User: The target is a DUF669 domain-containing protein.

Target sequence: MKNVNWGSVEESNFERVVPGGYICIISSVMDEEVKEYLKIEYDIAEGPLKDYYKNLYASKAFWGGSFIRSYKEAALGFFKSFLVALEKSNGNFRADAFNNEPQKLKRLLIGLVLGEEEYKANDGSIKKRLYVAEVRSVDSIRKGDYKVPELKKYQGNTKNETASSSGFHPIDESVEDEELPF

Starting binder: NGLKLQEKVDLLMEEFFEETGEEENFEKLERVFRRLLNKYIKKFGLTEWDQDEFEKEFYVVTEIYR

Structure prediction before any mutation:
Amino acid sequence: MKNVNWGSVEESNFERVVPGGYICIISSVMDEEVKEYLKIEYDIAEGPLKDYYKNLYASKAFWGGSFIRSYKEAALGFFKSFLVALEKSNGNFRADAFNNEPQKLKRLLIGLVLGEEEYKANDGSIKKRLYVAEVRSVDSIRKGDYKVPELKKYQGNTKNETASSSGFHPIDESVEDEELPF
Amino acid sequence: NGLKLQEKVDLLMEEFFEETGEEENFEKLERVFRRLLNKYIKKFGLTEWDQDEFEKEFYVVTEIYR
Repeated sequence: MKNVNWGSVEESNFERVVPGGYICIISSVMDEEVKEYLKIEYDIAEGPLKDYYKNLYASKAFWGGSFIRSYKEAALGFFKSFLVALEKSNGNFRADAFNNEPQKLKRLLIGLVLGEEEYKANDGSIKKRLYVAEVRSVDSIRKGDYKVPELKKYQGNTKNETASSSGFHPIDESVEDEELPF
Repeated sequence: NGLKLQEKVDLLMEEFFEETGEEENFEKLERVFRRLLNKYIKKFGLTEWDQDEFEKEFYVVTEIYR
């Protein structure tokens, strides 16, 4: 490989969504009542990446822009913050008039701060995905009043204390019955 | 004229939610997801690129457990 001075080489500017703040539009809302969350699908509404997920869907038949908002009791504060951000972004929407009607959210504008996180892929390799790190008003995005989080690194064998306390008891594998010899 | 990628993801996720019920432990959820993904890889001949979309969906719907 020839010597390349990487400090003098600019990255190619591909038309891809990267971590940052985006003005978005809600394209679809699905209420998963058993799990107690809304799944929000969105697209980029303004700028050079407008209609990014719509264009990807035309080629891949998969909608890549989504996040959830839980309405479990512990998450209601975050859900309300989401409704307030929508109210600040849309003159015809009020958080106190939402009335638990998820379809009212369709076609509303919202500010989204996208970050990146690592995950362990099926083949064991570490890959990255975009995720919605924060929900903000459109105004906050236009003003640049947000911070893009750093890459969220994969936390491999880290014990998940929250999941352990969720009311499901870990099964102690050391007391399993002996496997039958074959 | 087979199923679109989104439809295959939706089928896996329906099976995933049915099997996991109210489970909230991420490691247990991940084990179920990986088994189902391996089943779907074989059933539909999924490429690595197709598999990425299944994994993205899993991480979206489980973000509150991480």

Reply: All structures and binding changes here are computational predictions, not measurements.

User: What does histidine in place of the binder's Ile41 do?

Reply: The mutant is inferior by the score. Ile41, in the second helix, grazes the target's Asn122, while histidine makes no lasting contact. So slight a contact hardly explains the result.

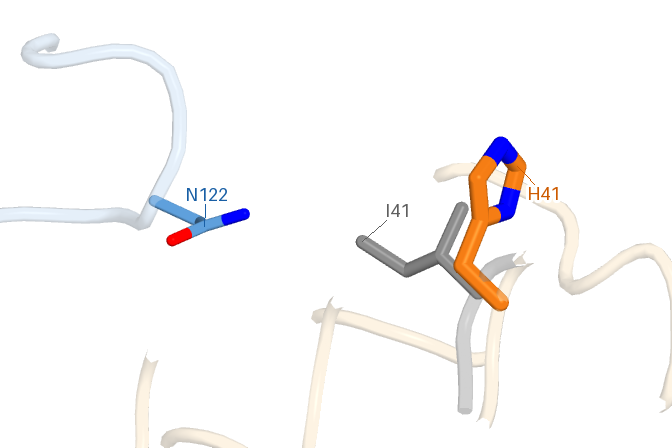
Histidine in place of Ile41 near Asn122, with the old side chain gray, the new one orange and target residues blue. Only one of the repeated predictions is pictured each time, with dashes for its possible hydrogen bonds; the text follows the consensus of the predictions, so the two can differ.

User: And arginine in place of Glu55?

Reply: It is predicted to impair binding. Glu55, in the third helix, lies against the target's Tyr119, Ala121 and Asn122 and hydrogen-bonds to the Asn122 backbone. Arginine keeps Tyr119 and a hydrogen bond to Asn122, but the binder moves, and its Arg34 and Asn38 lose their hold on the target's Lys120 and Asn122. A long, positive side chain probably crowds this spot.

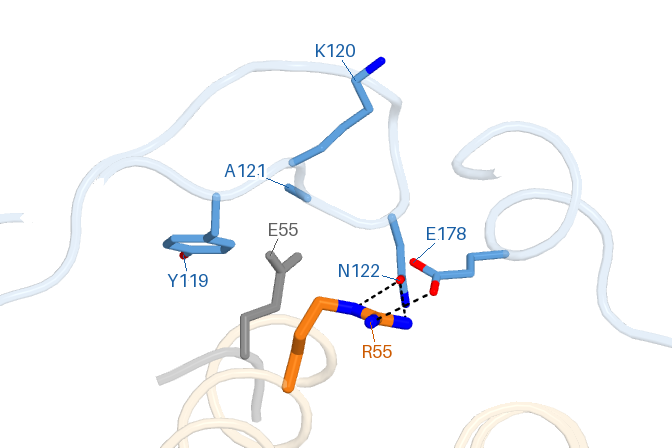
Arginine in place of Glu55, with the target's Tyr119, Lys120, Ala121 and Asn122.

User: What about aspartate in place of Asn25?

Reply: The predicted effect is neutral. Neither side chain at this loop position engages the target consistently, so the added charge has no steady partner there.

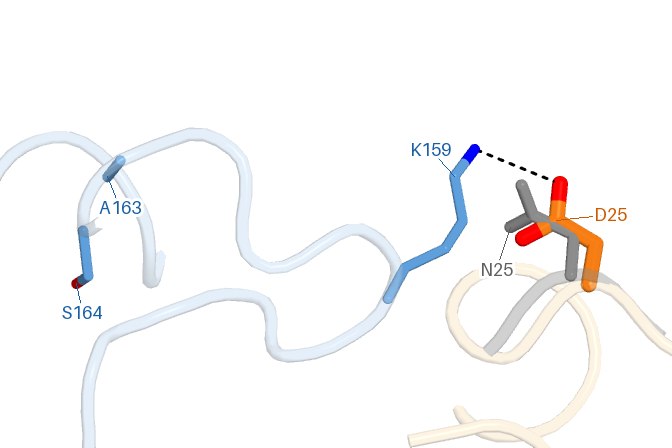
Aspartate in place of Asn25, with the target's Lys159, Ala163 and Ser164.

User: How does tyrosine in place of Val60 fare?

Reply: It is expected to reduce affinity sharply. Val60, in the third helix, rests against Phe67 on a target strand. With tyrosine, no reliable bound arrangement emerges, so the new contacts are unknown. A plausible reading is that a space suited to valine cannot hold a large ring.

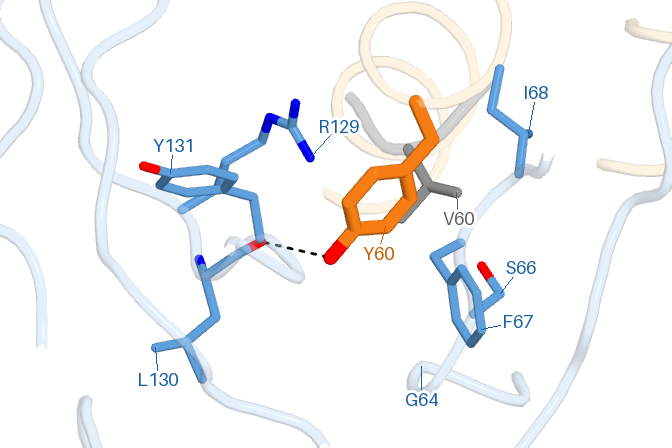
Tyrosine in place of Val60, with target residues including Phe67, Ile68 and Arg129.

User: Glutamate in place of Lys28?

Reply: Predicted binding is essentially unchanged. This second-helix position has no persistent target contact with either residue, which may be why it tolerates a charge reversal.

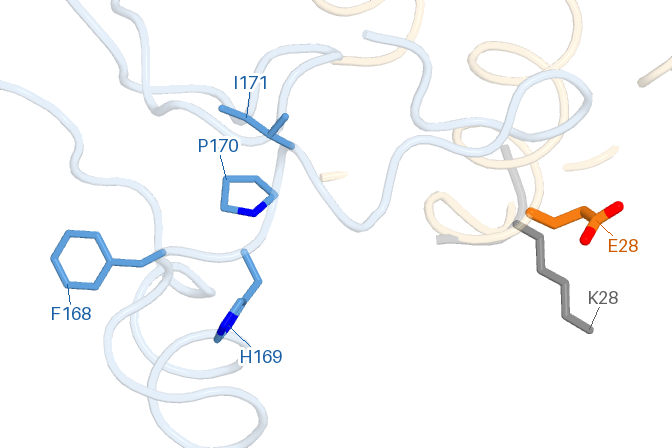
Glutamate in place of Lys28, with the target's Phe168, His169, Pro170 and Ile171.

User: What happens with alanine in place of Glu27?

Reply: The mutant is level with the baseline by the score. Glu27, also in the second helix, has no stable hold on the target to lose, and alanine adds none.

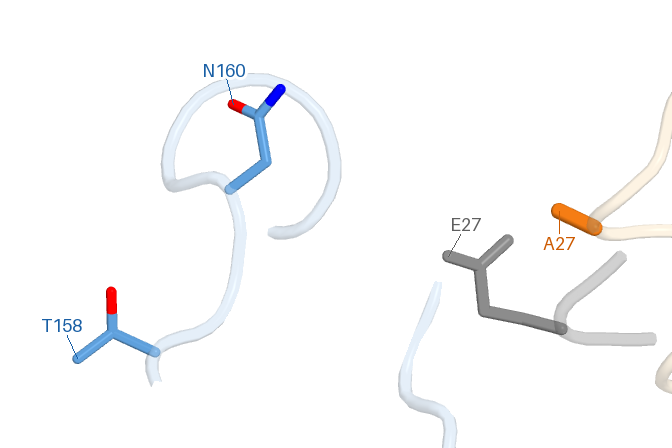
Alanine in place of Glu27, with the target's Thr158 and Asn160.

User: And asparagine in place of Gly2?

Reply: No real change in affinity is expected. Neither residue engages the target from this N-terminal loop. The binder repositions and its Glu63 leaves the target's Ile68, apparently at little cost.

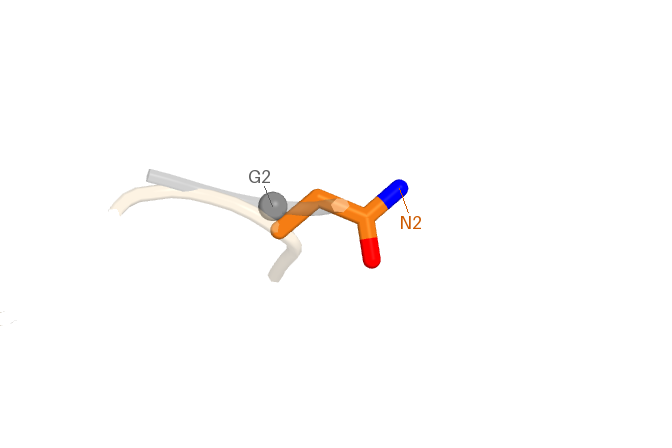
Asparagine in place of Gly2, with no target residue close enough to draw.

User: What does proline in place of Glu24 do?

Reply: The predicted effect is strongly negative. Glu24, in the loop between the first two helices, forms a salt bridge with the target's Lys72, and proline offers no replacement. The binder also moves, again separating its Glu63 from the target's Ile68. The lost charge pair may be responsible, but proline also constrains the backbone, and this mutant cannot distinguish the two causes.

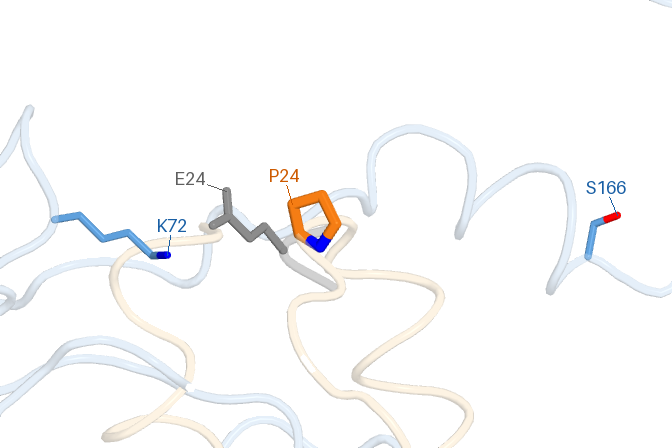
Proline in place of Glu24, with the target's Lys72 and Ser166.

User: How about alanine in place of Glu53?

Reply: This substitution is predicted to improve binding. Glu53, in the third helix, touches the target's Phe62 and Lys60, forming a salt bridge with the lysine. Alanine keeps only Phe62, and the binder settles differently. A small nonpolar group may suit the aromatic ring better than a carboxylate, which is costly to strip of water. This mutant becomes the baseline.

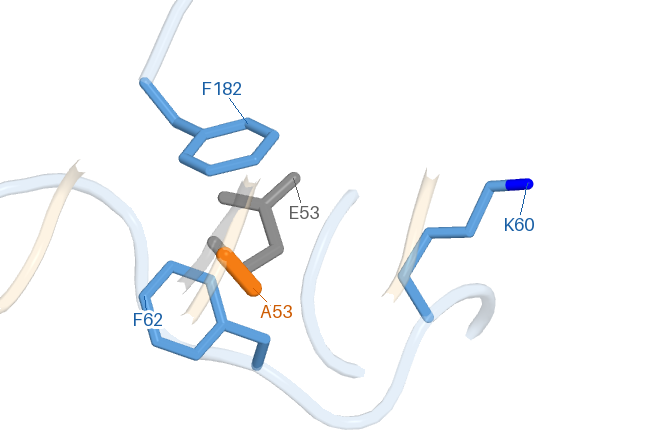
Alanine in place of Glu53, with the target's Lys60, Phe62 and Phe182.

User: With Ala53 carried forward, what about aspartate in place of Glu57?

Reply: The score is about the same. Both acids form a salt bridge from the third helix to the target's Lys39, so the shorter one evidently still reaches. The baseline keeps Glu57.

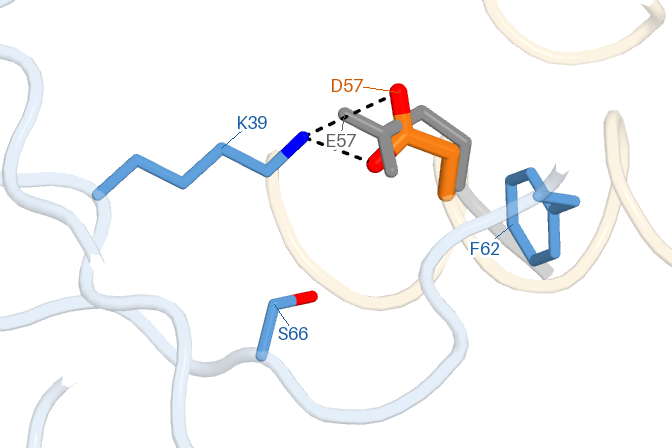
Aspartate in place of Glu57, with the target's Lys39, Phe62 and Ser66.

User: Alanine in place of Val61?

Reply: The predicted effect is negligible. Val61, in the third helix, sits against the target's Tyr37, whereas alanine only brushes Tyr37 and Ile68. Elsewhere, the binder's Trp49 and Asp52 pick up the target's Pro181 and Leu180, respectively, perhaps offsetting the looser fit. Val61 stays.

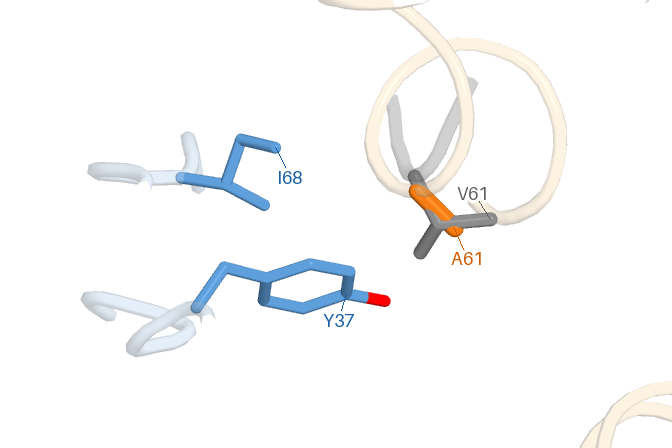
Alanine in place of Val61, with the target's Tyr37 and Ile68.

User: What about serine in place of Glu55?

Reply: Affinity is expected to hold steady. Serine keeps the target's Tyr119 but gives up Ala121 and the hydrogen bond to the Asn122 backbone. The binder's Asp52 gains a hydrogen bond to Tyr119, its Arg34 leans on the target's Lys120 instead of Asn122, and its Arg66 nears the like-charged Lys152 of the target. An acid thus seems dispensable at position 55, suggesting that arginine's trouble is its bulk or positive charge. Glu55 remains.

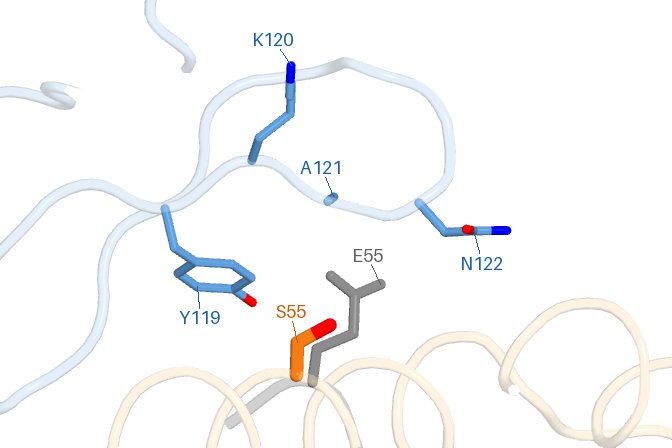
Serine in place of Glu55, with the target's Tyr119, Lys120, Ala121 and Asn122.

User: And glutamine in place of Lys56?

Reply: The mutant is superior by the score. Lys56, in the third helix, only skims the target's Arg129, another positive residue. Glutamine hydrogen-bonds to that arginine and nestles against the target's Phe62 and Phe182. The neutral amide likely removes repulsion while accepting a hydrogen bond that lysine cannot. Gln56 joins Ala53 in the baseline.

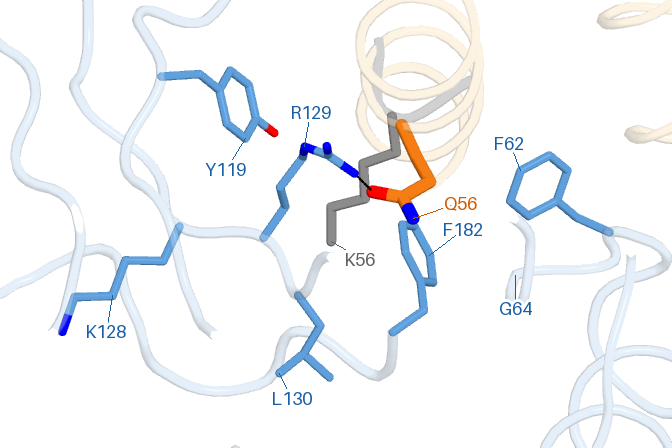
Glutamine in place of Lys56, with target residues including Phe62, Arg129 and Phe182.

User: What does valine in place of Thr20 do?

Reply: It leaves predicted binding about where it is. These similarly shaped residues both make only glancing contact from the first helix to the target's Lys35, so the hydroxyl appears unimportant. Thr20 is kept.

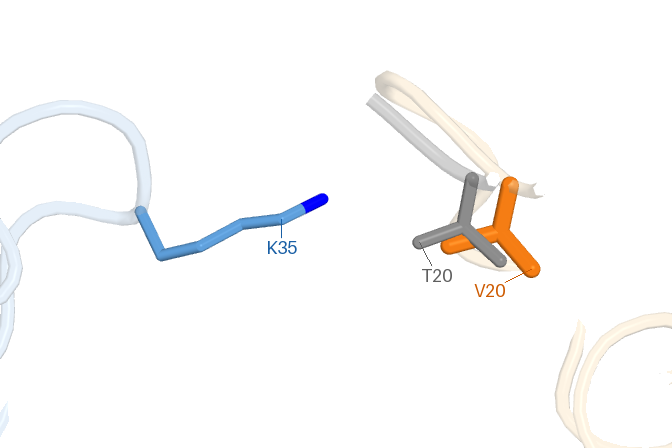
Valine in place of Thr20, with the target's Lys35.

User: And glutamate in place of Thr47?

Reply: By the score, it is a tie with the baseline. Neither residue holds the target from this loop before the third helix. The binder's Glu48 approaches the target's like-charged Asp123, and its Trp49 loses the target's Leu56, without an evident penalty. Thr47 stays.

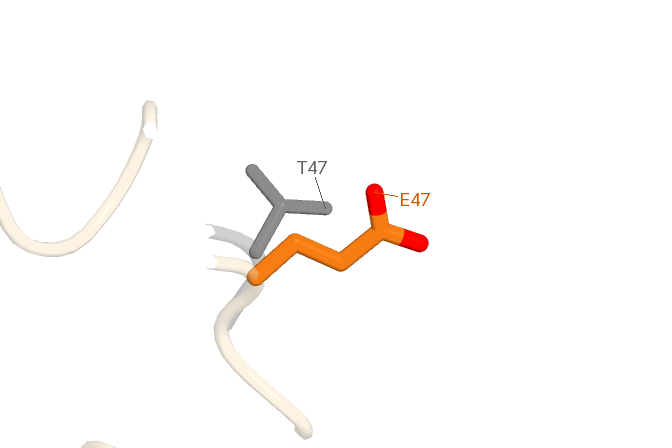
Glutamate in place of Thr47, with no target residue close enough to draw.

User: Which design is best overall, and what does this target want from a binder?

Reply: The best carries alanine in place of Glu53 and glutamine in place of Lys56. It is expected to enhance affinity over the start, and its interface is modelled with confidence.

Final binder: NGLKLQEKVDLLMEEFFEETGEEENFEKLERVFRRLLNKYIKKFGLTEWDQDAFEQEFYVVTEIYR

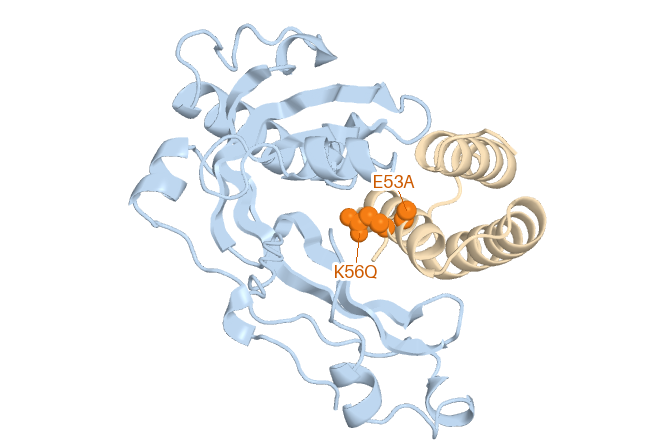
The final complex, with the target pale blue, the binder pale orange and the substituted side chains as orange spheres.

The binder's third helix carries much of the predicted interface. Its Trp49, Ala53 and Gln56 gather around the target's Phe62, as do Leu5, Gln6 and Val9 from the first helix. The binder's Arg34, Leu37, Asn38 and Glu55 hold the target's stretch from Tyr119 to Asn122, while its Glu48 and Asp52 pair with the target's Lys127. Of these binder positions, only 53, 55 and 56 are tested.

The predictions favor a small nonpolar side chain at binder position 53, a neutral hydrogen-bond acceptor at 56 facing the target's Arg129, and compact valine at 60 against the target's Phe67. They also favor keeping Ile41, and Glu24 opposite the target's Lys72. Either acid serves at 57, glutamate or serine at 55, and valine or alanine at 61, while the substitutions at 2, 20, 25, 27, 28 and 47 make little difference. Above all, the predictions argue against tyrosine at 60 and proline at 24, followed by arginine at 55 and histidine at 41.